Substitutions in a minibinder against a LytTR family protein

The target is a LytTR family transcriptional regulator DNA-binding domain-containing protein from Faecalibacillus intestinalis.

Target sequence: MNDMIFDSLIVQPFYFIRKDNFDRDMKIACTLIQKYINKNHKIITFDFNGKKTAIQLSDIIYLESFLHEITIHAPFNDYKYSSTFNKMMSLINSTNIIRIQKSYAVNLFWVKEIYKEELLLRNGVTLKIGKKYQQDVLASYKEYLLK

Starting binder sequence: ESLPKILEKLGLKPEDLLFIPYIPGKGNISDEEAAKKIEKMYVQQPLSLLAKTILQFEKLVKKYNNKDLKINLEIVEKAYEKKLKSQ

The predicted pose of the binder on its target:
């Protein structure tokens, strides 16, 4: 049997943008990127004391805790909420945001380089990794890169 | 090792990638014009997407000695810097 149905069940091969088919390949690439964004889009809504803010998960660079206040650092704004770190982490509920010390968590999307005792974020910020967190941070980053 | 072969070895599916690599070379469009169009497409994407795409290409550039991967990394890095400055 000459089976177009059988072949259509096979997972698509990897795509390229080729120069000799550029316009078509570019259109396909834009479609695939948009599908990826739609699939991985997540908005987190916070409502503290009448302040309602919607933040895209992908815009969270890192979290900072100081004196019962959590600062969410984003590319264009900082957002501050009265909360515990554990409560904020539960609200965000993402495996891409990991603790790196007692008072800091980072979004692995934003990590540019990781070293034993610190990491560099793509916005230029450098953060220290707590000694107790070093092994788990490295393991989480390695797992994230493999996905 | 060629870029198509590297990507095939990784077993990556189109739906698992943020961006599809560009292969420079012979074609109807110049490499300069192609790079400009790809950069423009990246500039329209969220900053976080660009950051993750840079991470993916950096990983591949570190592992493989392939000039086409480096070209792709440079294009997305340029778009990231441009988008960051425009904000």
């Amino acid at each position: 049997m000459n089976d177009m149905i059988f072949d259509s069940l096979i997972v698509q091969p990897f795509y390229f943008i080729r120069k000799d088919n550029f316009d078509r390949d570019m259109k396909i690439a834009c479609t695939l990127i948009q599908k990826y964004i739609n699939k991985n889009h997540k908005i987190i809504t916070f409502d503290f004391n009448g302040k309602k803010t919607a933040i895209q998960l992908s815009d969270i660079i890192y979290l900072e805790s100081f004196l019962h206040e959590i600062t969410i650092h984003a590319p264009f704004n900082d957002y501050k909420y009265s909360s515990t770190f554990n409560k904020m982490m539960s609200l965000i509920n993402s495996t891409n945001i990991i603790r790196i010390q007692k008072s800091y968590a980072v979004n692995l999307f934003w990590v540019k380089e990781i070293y034993k005792e610190e990491l560099l974020l793509r916005n230029g910020v450098t953060l220290k990794i707590g000694k107790k967190y070093q092994q788990d941070v490295l393991a989480s980053y390695k797992e994230y890169l493999l996905k | 090792e060629s870029l198509p072969k590297i990507l095939e070895k990784l077993g990556l599916k189109p739906e698992d990638l943020l961006f599809i690599p560009y292969i420079p070379g012979k074609g109807n469009i110049s490499d300069e014009e192609a790079a400009k169009k790809i950069e423009k497409m990246y500039v329209q994407q969220p900053l976080s997407l660009l950051a993750k795409t840079i991470l993916q290409f950096e990983k591949l550039v570190k592992k493989y000695n392939n000039k086409d991967l480096k070209i792709n990394l440079e294009i997305v890095e340029k778009a990231y810097e441009k988008k960051l400055k425009s904000q």

All structures and effects described here are computed predictions, plausible but untested by experiment.

Step 1 combines M41Y and A51L, and is predicted to be deleterious relative to the starting binder, our initial template (the best design so far). In helix 2, M41 rests against target M26 and I33, while A51 in helix 3 has no stable contact. Larger side chains may crowd the fit, but the variant cannot be docked reliably, and neither substitution can be singled out.

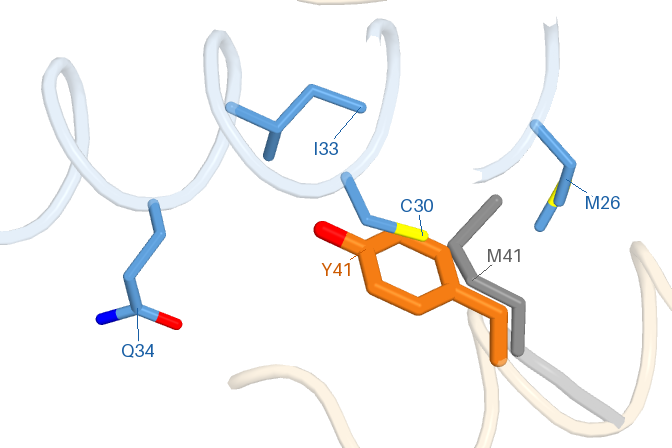
M41Y beside target M26, C30, I33 and Q34, with the old side chain gray, the new one orange and target residues blue. Each close-up shows one of several predicted models, with close polar atoms joined by dashes; the text goes by what most predictions agree on, which may be fewer bonds.

Step 2 pairs the loop substitutions F19Y and I29E, which together are predicted to diminish binding. Binder F19 has no consistent partner, whereas I29 lies against target K19 and F22 and hydrogen bonds to K19 through its backbone. Glutamate may suit that aromatic contact poorly, though the variant's placement is uncertain and either change could be responsible.

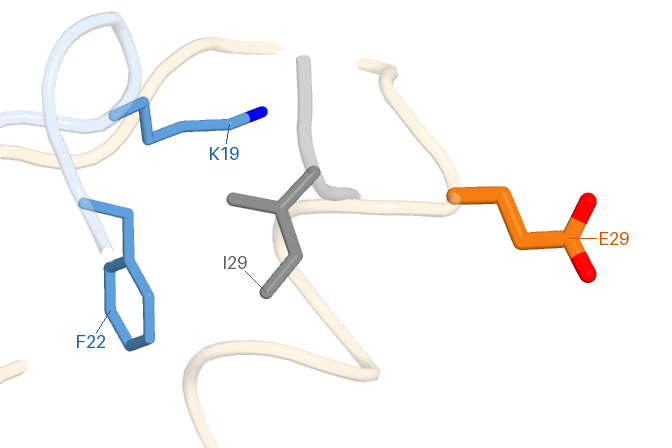
I29E, overlaid on the earlier pose, with target K19 and F22.

Step 3, A51S, is predicted to be neutral. The helix 3 alanine has no lasting contact to lose, and serine is similarly small. The variant's position on the target is unresolved, so the template stays.

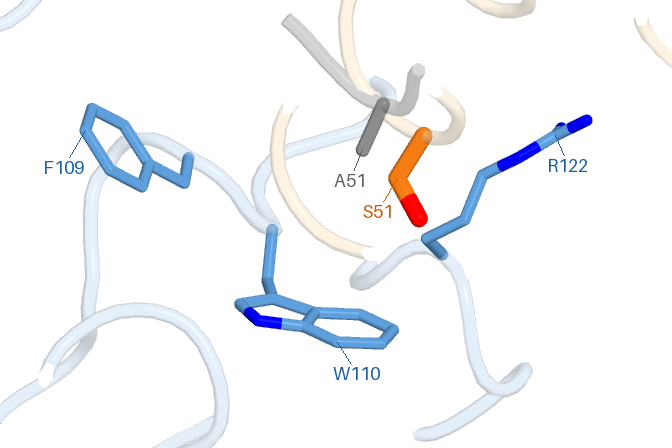
A51S with target F109, W110 and R122.

Step 4 introduces P4I, with little predicted effect on binding. In helix 1, P4 leans on target F16. Isoleucine could offer a similar nonpolar surface, but no dependable model of the complex confirms this.

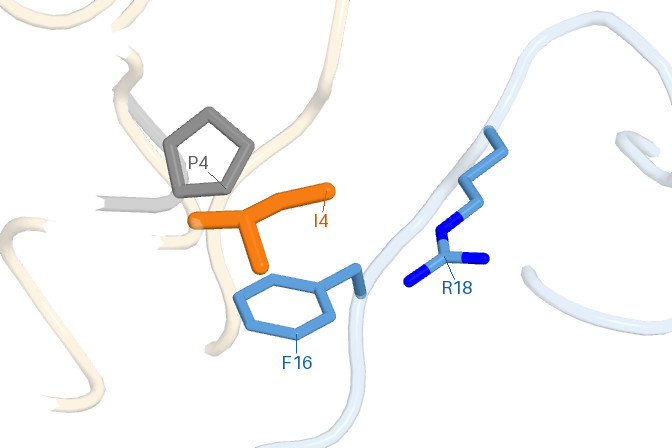
P4I with target F16 and R18.

In step 5, G27D is predicted to destabilize the complex. This loop glycine only grazes target K19 and D20. Aspartate might restrict the backbone or repel D20, although the variant settles into no clear binding mode.

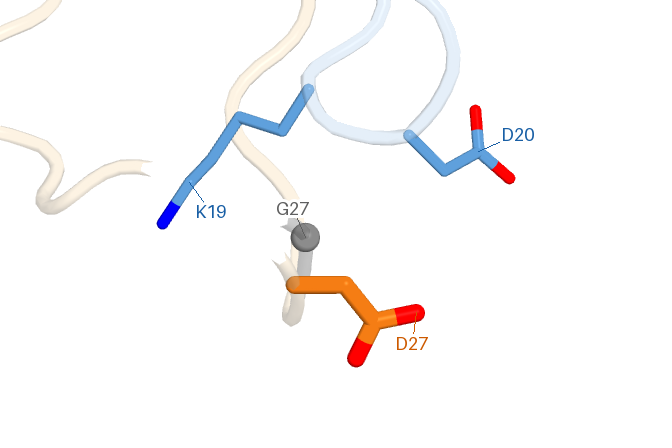
G27D, overlaid on the earlier pose, with target K19 and D20.

Step 6 makes L17Y, a substitution predicted to be neutral. The loop leucine brushes target Y36, and tyrosine reaches Q12 and Y36 just as lightly. The binder shifts, separating its P4 from target F16 and its P14 from target P13. The ring finds no firm packing, and the template is unchanged.

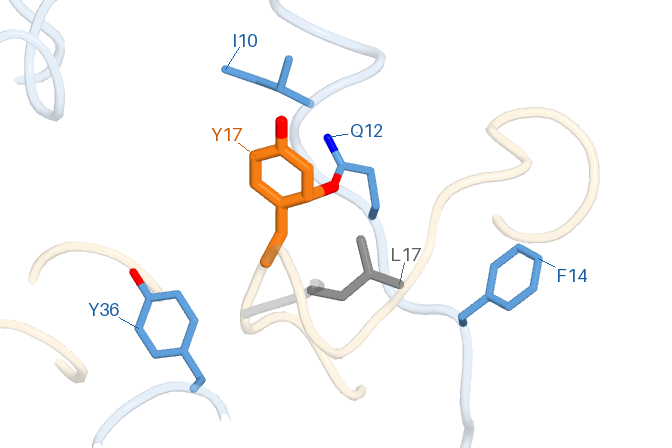
L17Y with target I10, Q12, F14 and Y36.

With S30A in step 7, the binder is predicted to bind more weakly. The loop serine hardly meets target K19, and the variant has no trustworthy placement, so the contacts do not explain the loss.

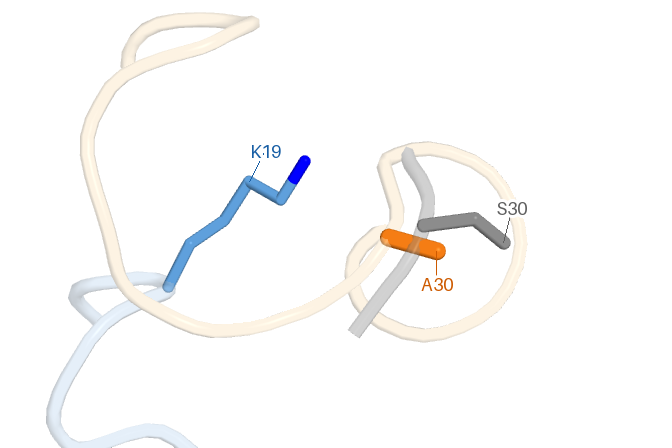
S30A, overlaid on the earlier pose, with target K19.

Step 8, L18P, is predicted to boost binding greatly. Both side chains sit against target Y36, but the binder moves. Its L12 gains target P75 and F76, while its P14 leaves P13 and L32, and its D31 stops packing against K19. Binder K13 also approaches the like-charged target R122. Proline restricts backbone rotation, so it may hold the loop in a favorable shape. This variant becomes the template.

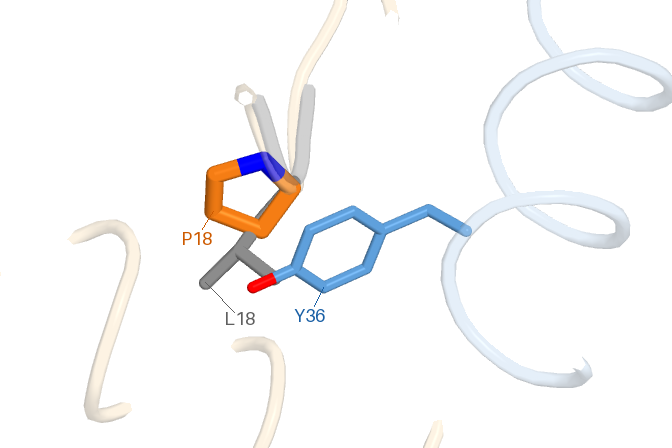
L18P with target Y36, the old binder overlaid on the new pose.

Step 9 introduces L17K and is predicted to be strongly deleterious. In this template the loop leucine packs against target F14, whereas lysine only skims Y15 and Y36. The binder shifts again, and although its S48 gains target S58 and F109, its L12 loses P75 and F76. Here lysine seems to give up hydrophobic contact without finding a polar partner.

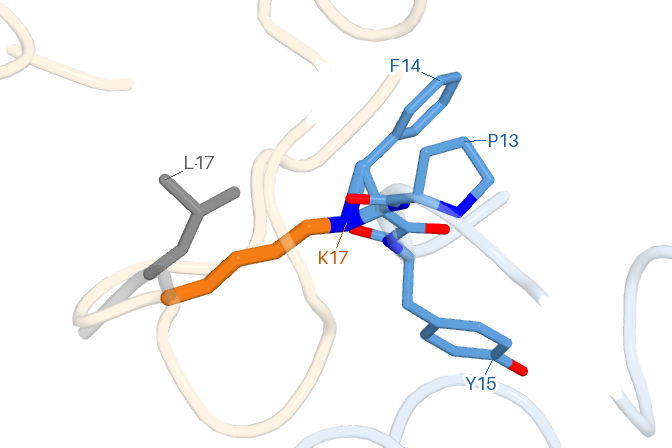
L17K with target P13, F14 and Y15, the old binder overlaid on the new pose.

Step 10, F19V, is predicted to diminish binding. The loop phenylalanine scarcely reaches target I33, while valine settles against F14 in a shifted pose. Binder L17 and P18 gain target Y36 and I33, respectively, but L12 leaves P75 and F76. The new contacts apparently do not repay the rearrangement.

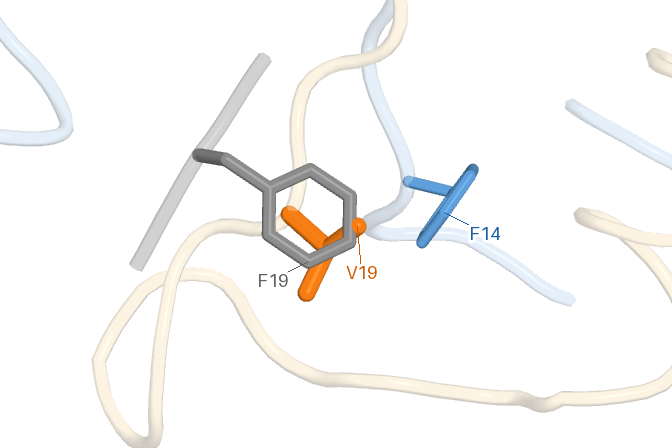
F19V with target F14, the old binder overlaid on the new pose.

In step 11, I38G is predicted to destabilize the complex severely, and no reliable docking emerges. From helix 2, I38 fills the space against target I17, F22 and M26. Glycine removes that hydrophobic side chain and also tends to weaken helices, so both effects may contribute.

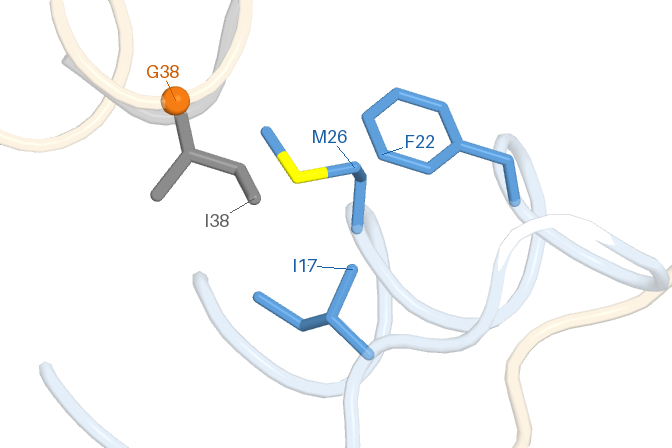
I38G, overlaid on the earlier pose, with target I17, F22 and M26.

The step 12 variant, L12D, is predicted to bind more weakly. The loop leucine nestles against target P75, F76 and W110, a nonpolar patch ill suited to a carboxylate. Aspartate only grazes target Q12 as the binder moves. Binder L47 picks up F76 and S48 hydrogen bonds to S58, but P4 and L7 lose contacts with target F16 and F14, respectively.

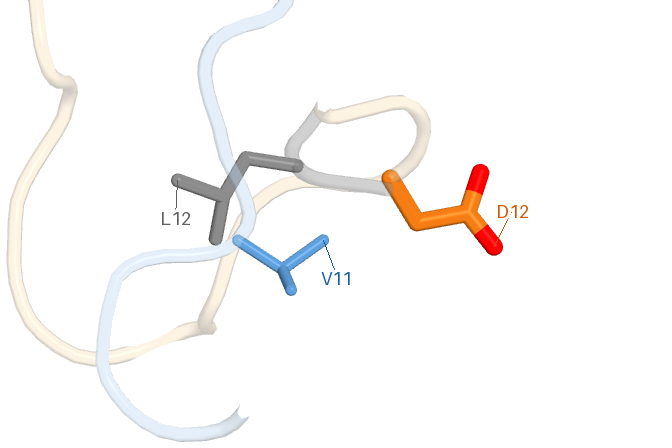
L12D with target V11, the old binder overlaid on the new pose.

Step 13 makes I20N, which is predicted to be deleterious. The loop isoleucine sits among target Y15, F16, I17, A29 and L32. Asparagine retains I17, A29 and L32 and hydrogen bonds to the Y15 backbone, but no longer packs against the aromatic residues. A hydrogen bond probably cannot compensate for putting a polar amide in this greasy pocket.

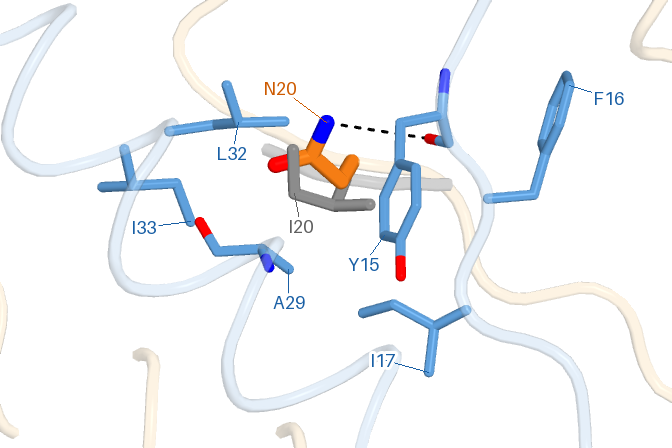
I20N with target Y15, F16, I17, A29, L32 and I33.

For P18Y in step 14, the prediction is much weaker binding. Proline rests on target Y36, while the tyrosine variant cannot be placed with confidence. Since leucine also fares far worse than proline, backbone shape plausibly matters more here than side chain area.

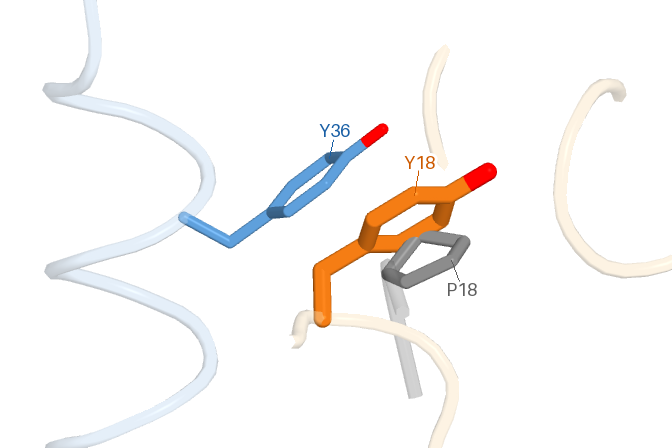
P18Y, overlaid on the earlier pose, with target Y36.

Step 15, T53I, is predicted to diminish binding. Neither side chain at this helix 3 position makes steady contact with the target. Elsewhere, binder P14 regains target P13, but L7, Q45 and P46 lose target F16, I33 and I37, respectively. The effect seems indirect, perhaps passing through the binder's own packing.

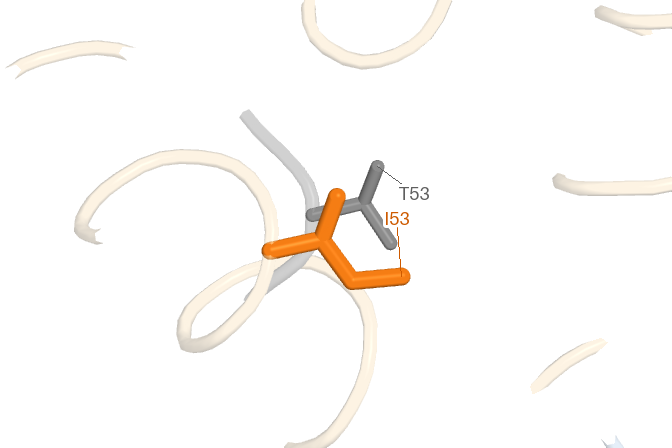
T53I, with no target residue near enough to be drawn.

Step 16 combines F19V with L55F and is predicted to stabilize the complex greatly. In the loop, V19 only brushes target Y15. In helix 3, where leucine had no stable partner, F55 packs against target F109, R122, Y144 and L145, a site well suited to an aromatic ring. The binder shifts: its L12 leaves target P75 and F76, its L47 gains P75, and its K13 moves away from R122. Because F19V alone was deleterious on the same template, L55F probably drives the gain, though it may depend on the valine. Both enter the template.

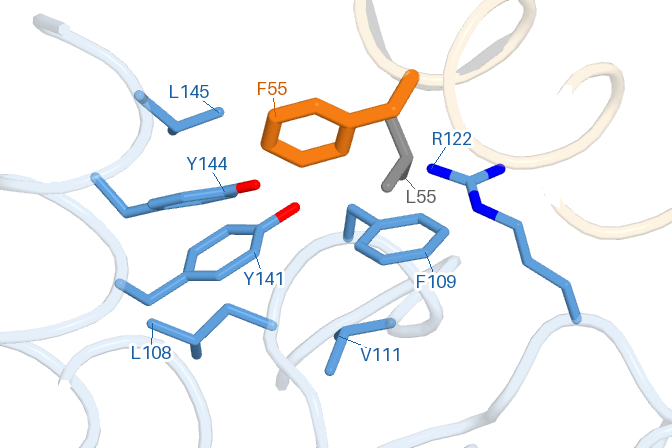
L55F with target L108, F109, V111, R122, Y141, Y144 and L145, the old binder overlaid on the new pose.

In step 17, I38W is predicted to be deleterious. Isoleucine now contacts target F22 and M26, while tryptophan contacts I17 and M26. Binder N28 gains a hydrogen bond to the backbone of target D20, and K37 a salt bridge to D23, without rescuing the design. Alongside the glycine result, this suggests a site sized for a medium hydrophobic side chain.

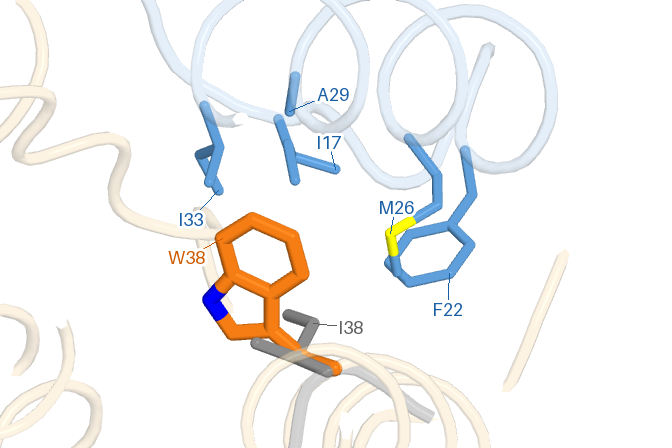
I38W with target I17, F22, M26, A29 and I33.

Step 18 returns to L17K, which is predicted to be beneficial. In the current template leucine only grazes target Y36, so there is little packing to lose, and lysine hydrogen bonds to the backbone of target K147. Binder E8 also gains target F14, and K13 forms a backbone hydrogen bond with target P13. The contrast with step 9 suggests that a substitution's value depends on the pose it enters. L17K joins the template.

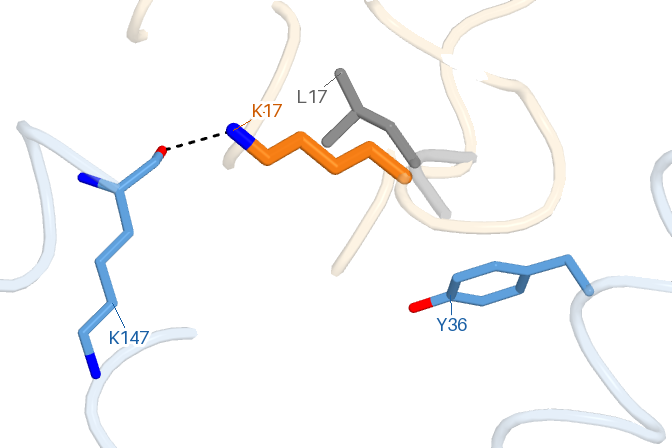
L17K with target Y36 and K147.

Step 19 pairs I20M with L47K and is predicted to diminish binding sharply. In the loop, I20 contacts target Y15, A29 and L32, while L47 in helix 3 covers P75, F76 and W110. Methionine adds flexibility at one hydrophobic site and lysine brings charge to the other. No convincing complex results, and their effects cannot be separated.

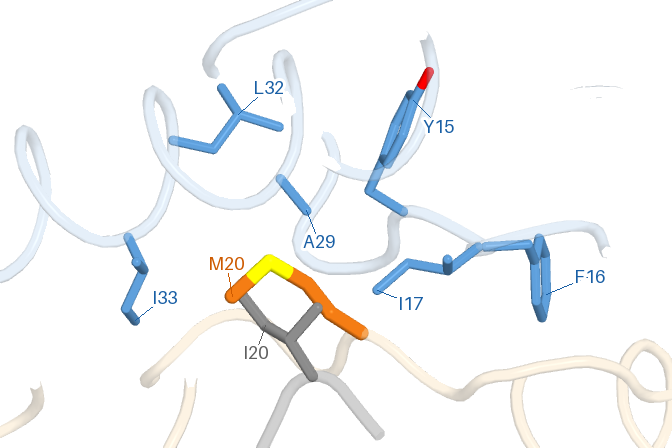
I20M with target Y15, F16, I17, A29, L32 and I33.

The best design is the template from step 18, carrying L17K, L18P, F19V and L55F. It is predicted to bind far more tightly than the starting binder, with a confidently modelled interface.

Final binder sequence: ESLPKILEKLGLKPEDKPVIPYIPGKGNISDEEAAKKIEKMYVQQPLSLLAKTIFQFEKLVKKYNNKDLKINLEIVEKAYEKKLKSQ

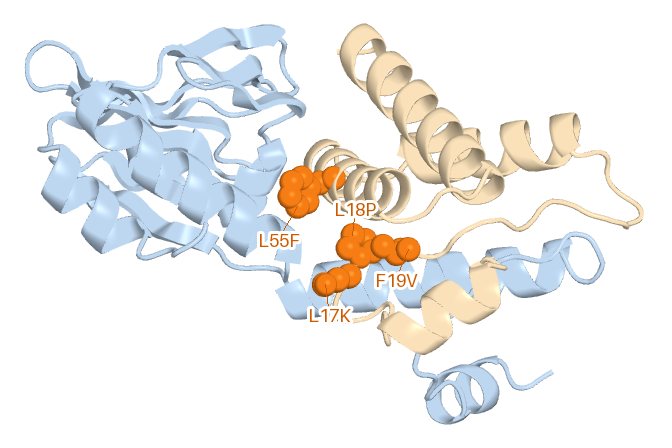
The final complex, with the target pale blue, the binder pale orange and side chains that differ from the start as orange spheres.

The predictions favor a binder that covers several hydrophobic patches on this target with well-fitted side chains. Isoleucine suits binder position 20, against target Y15, A29 and L32, and position 38, against F22 and M26. An aromatic ring at 55 fills the site formed by target F109, R122, Y144 and L145. Proline is favored at 18, beside target Y36. Binder I29, M41 and L47 supply further nonpolar contact, although they were only changed in paired substitutions.

Polar contacts complete the modelled interface. Binder P21 and I23 hydrogen bond through their backbones to target I17, while binder D16, D31 and E58 form salt bridges with target K39, K19 and R122, respectively. Lysine at 17 is favored only in the later pose, where it reaches the target backbone.

The predictions argue against asparagine at 20, glycine or tryptophan at 38, tyrosine at 18, and charge in place of a well-packed leucine. They also favor retaining binder G27, S30 and T53, where substitutions are deleterious despite little direct contact with the target.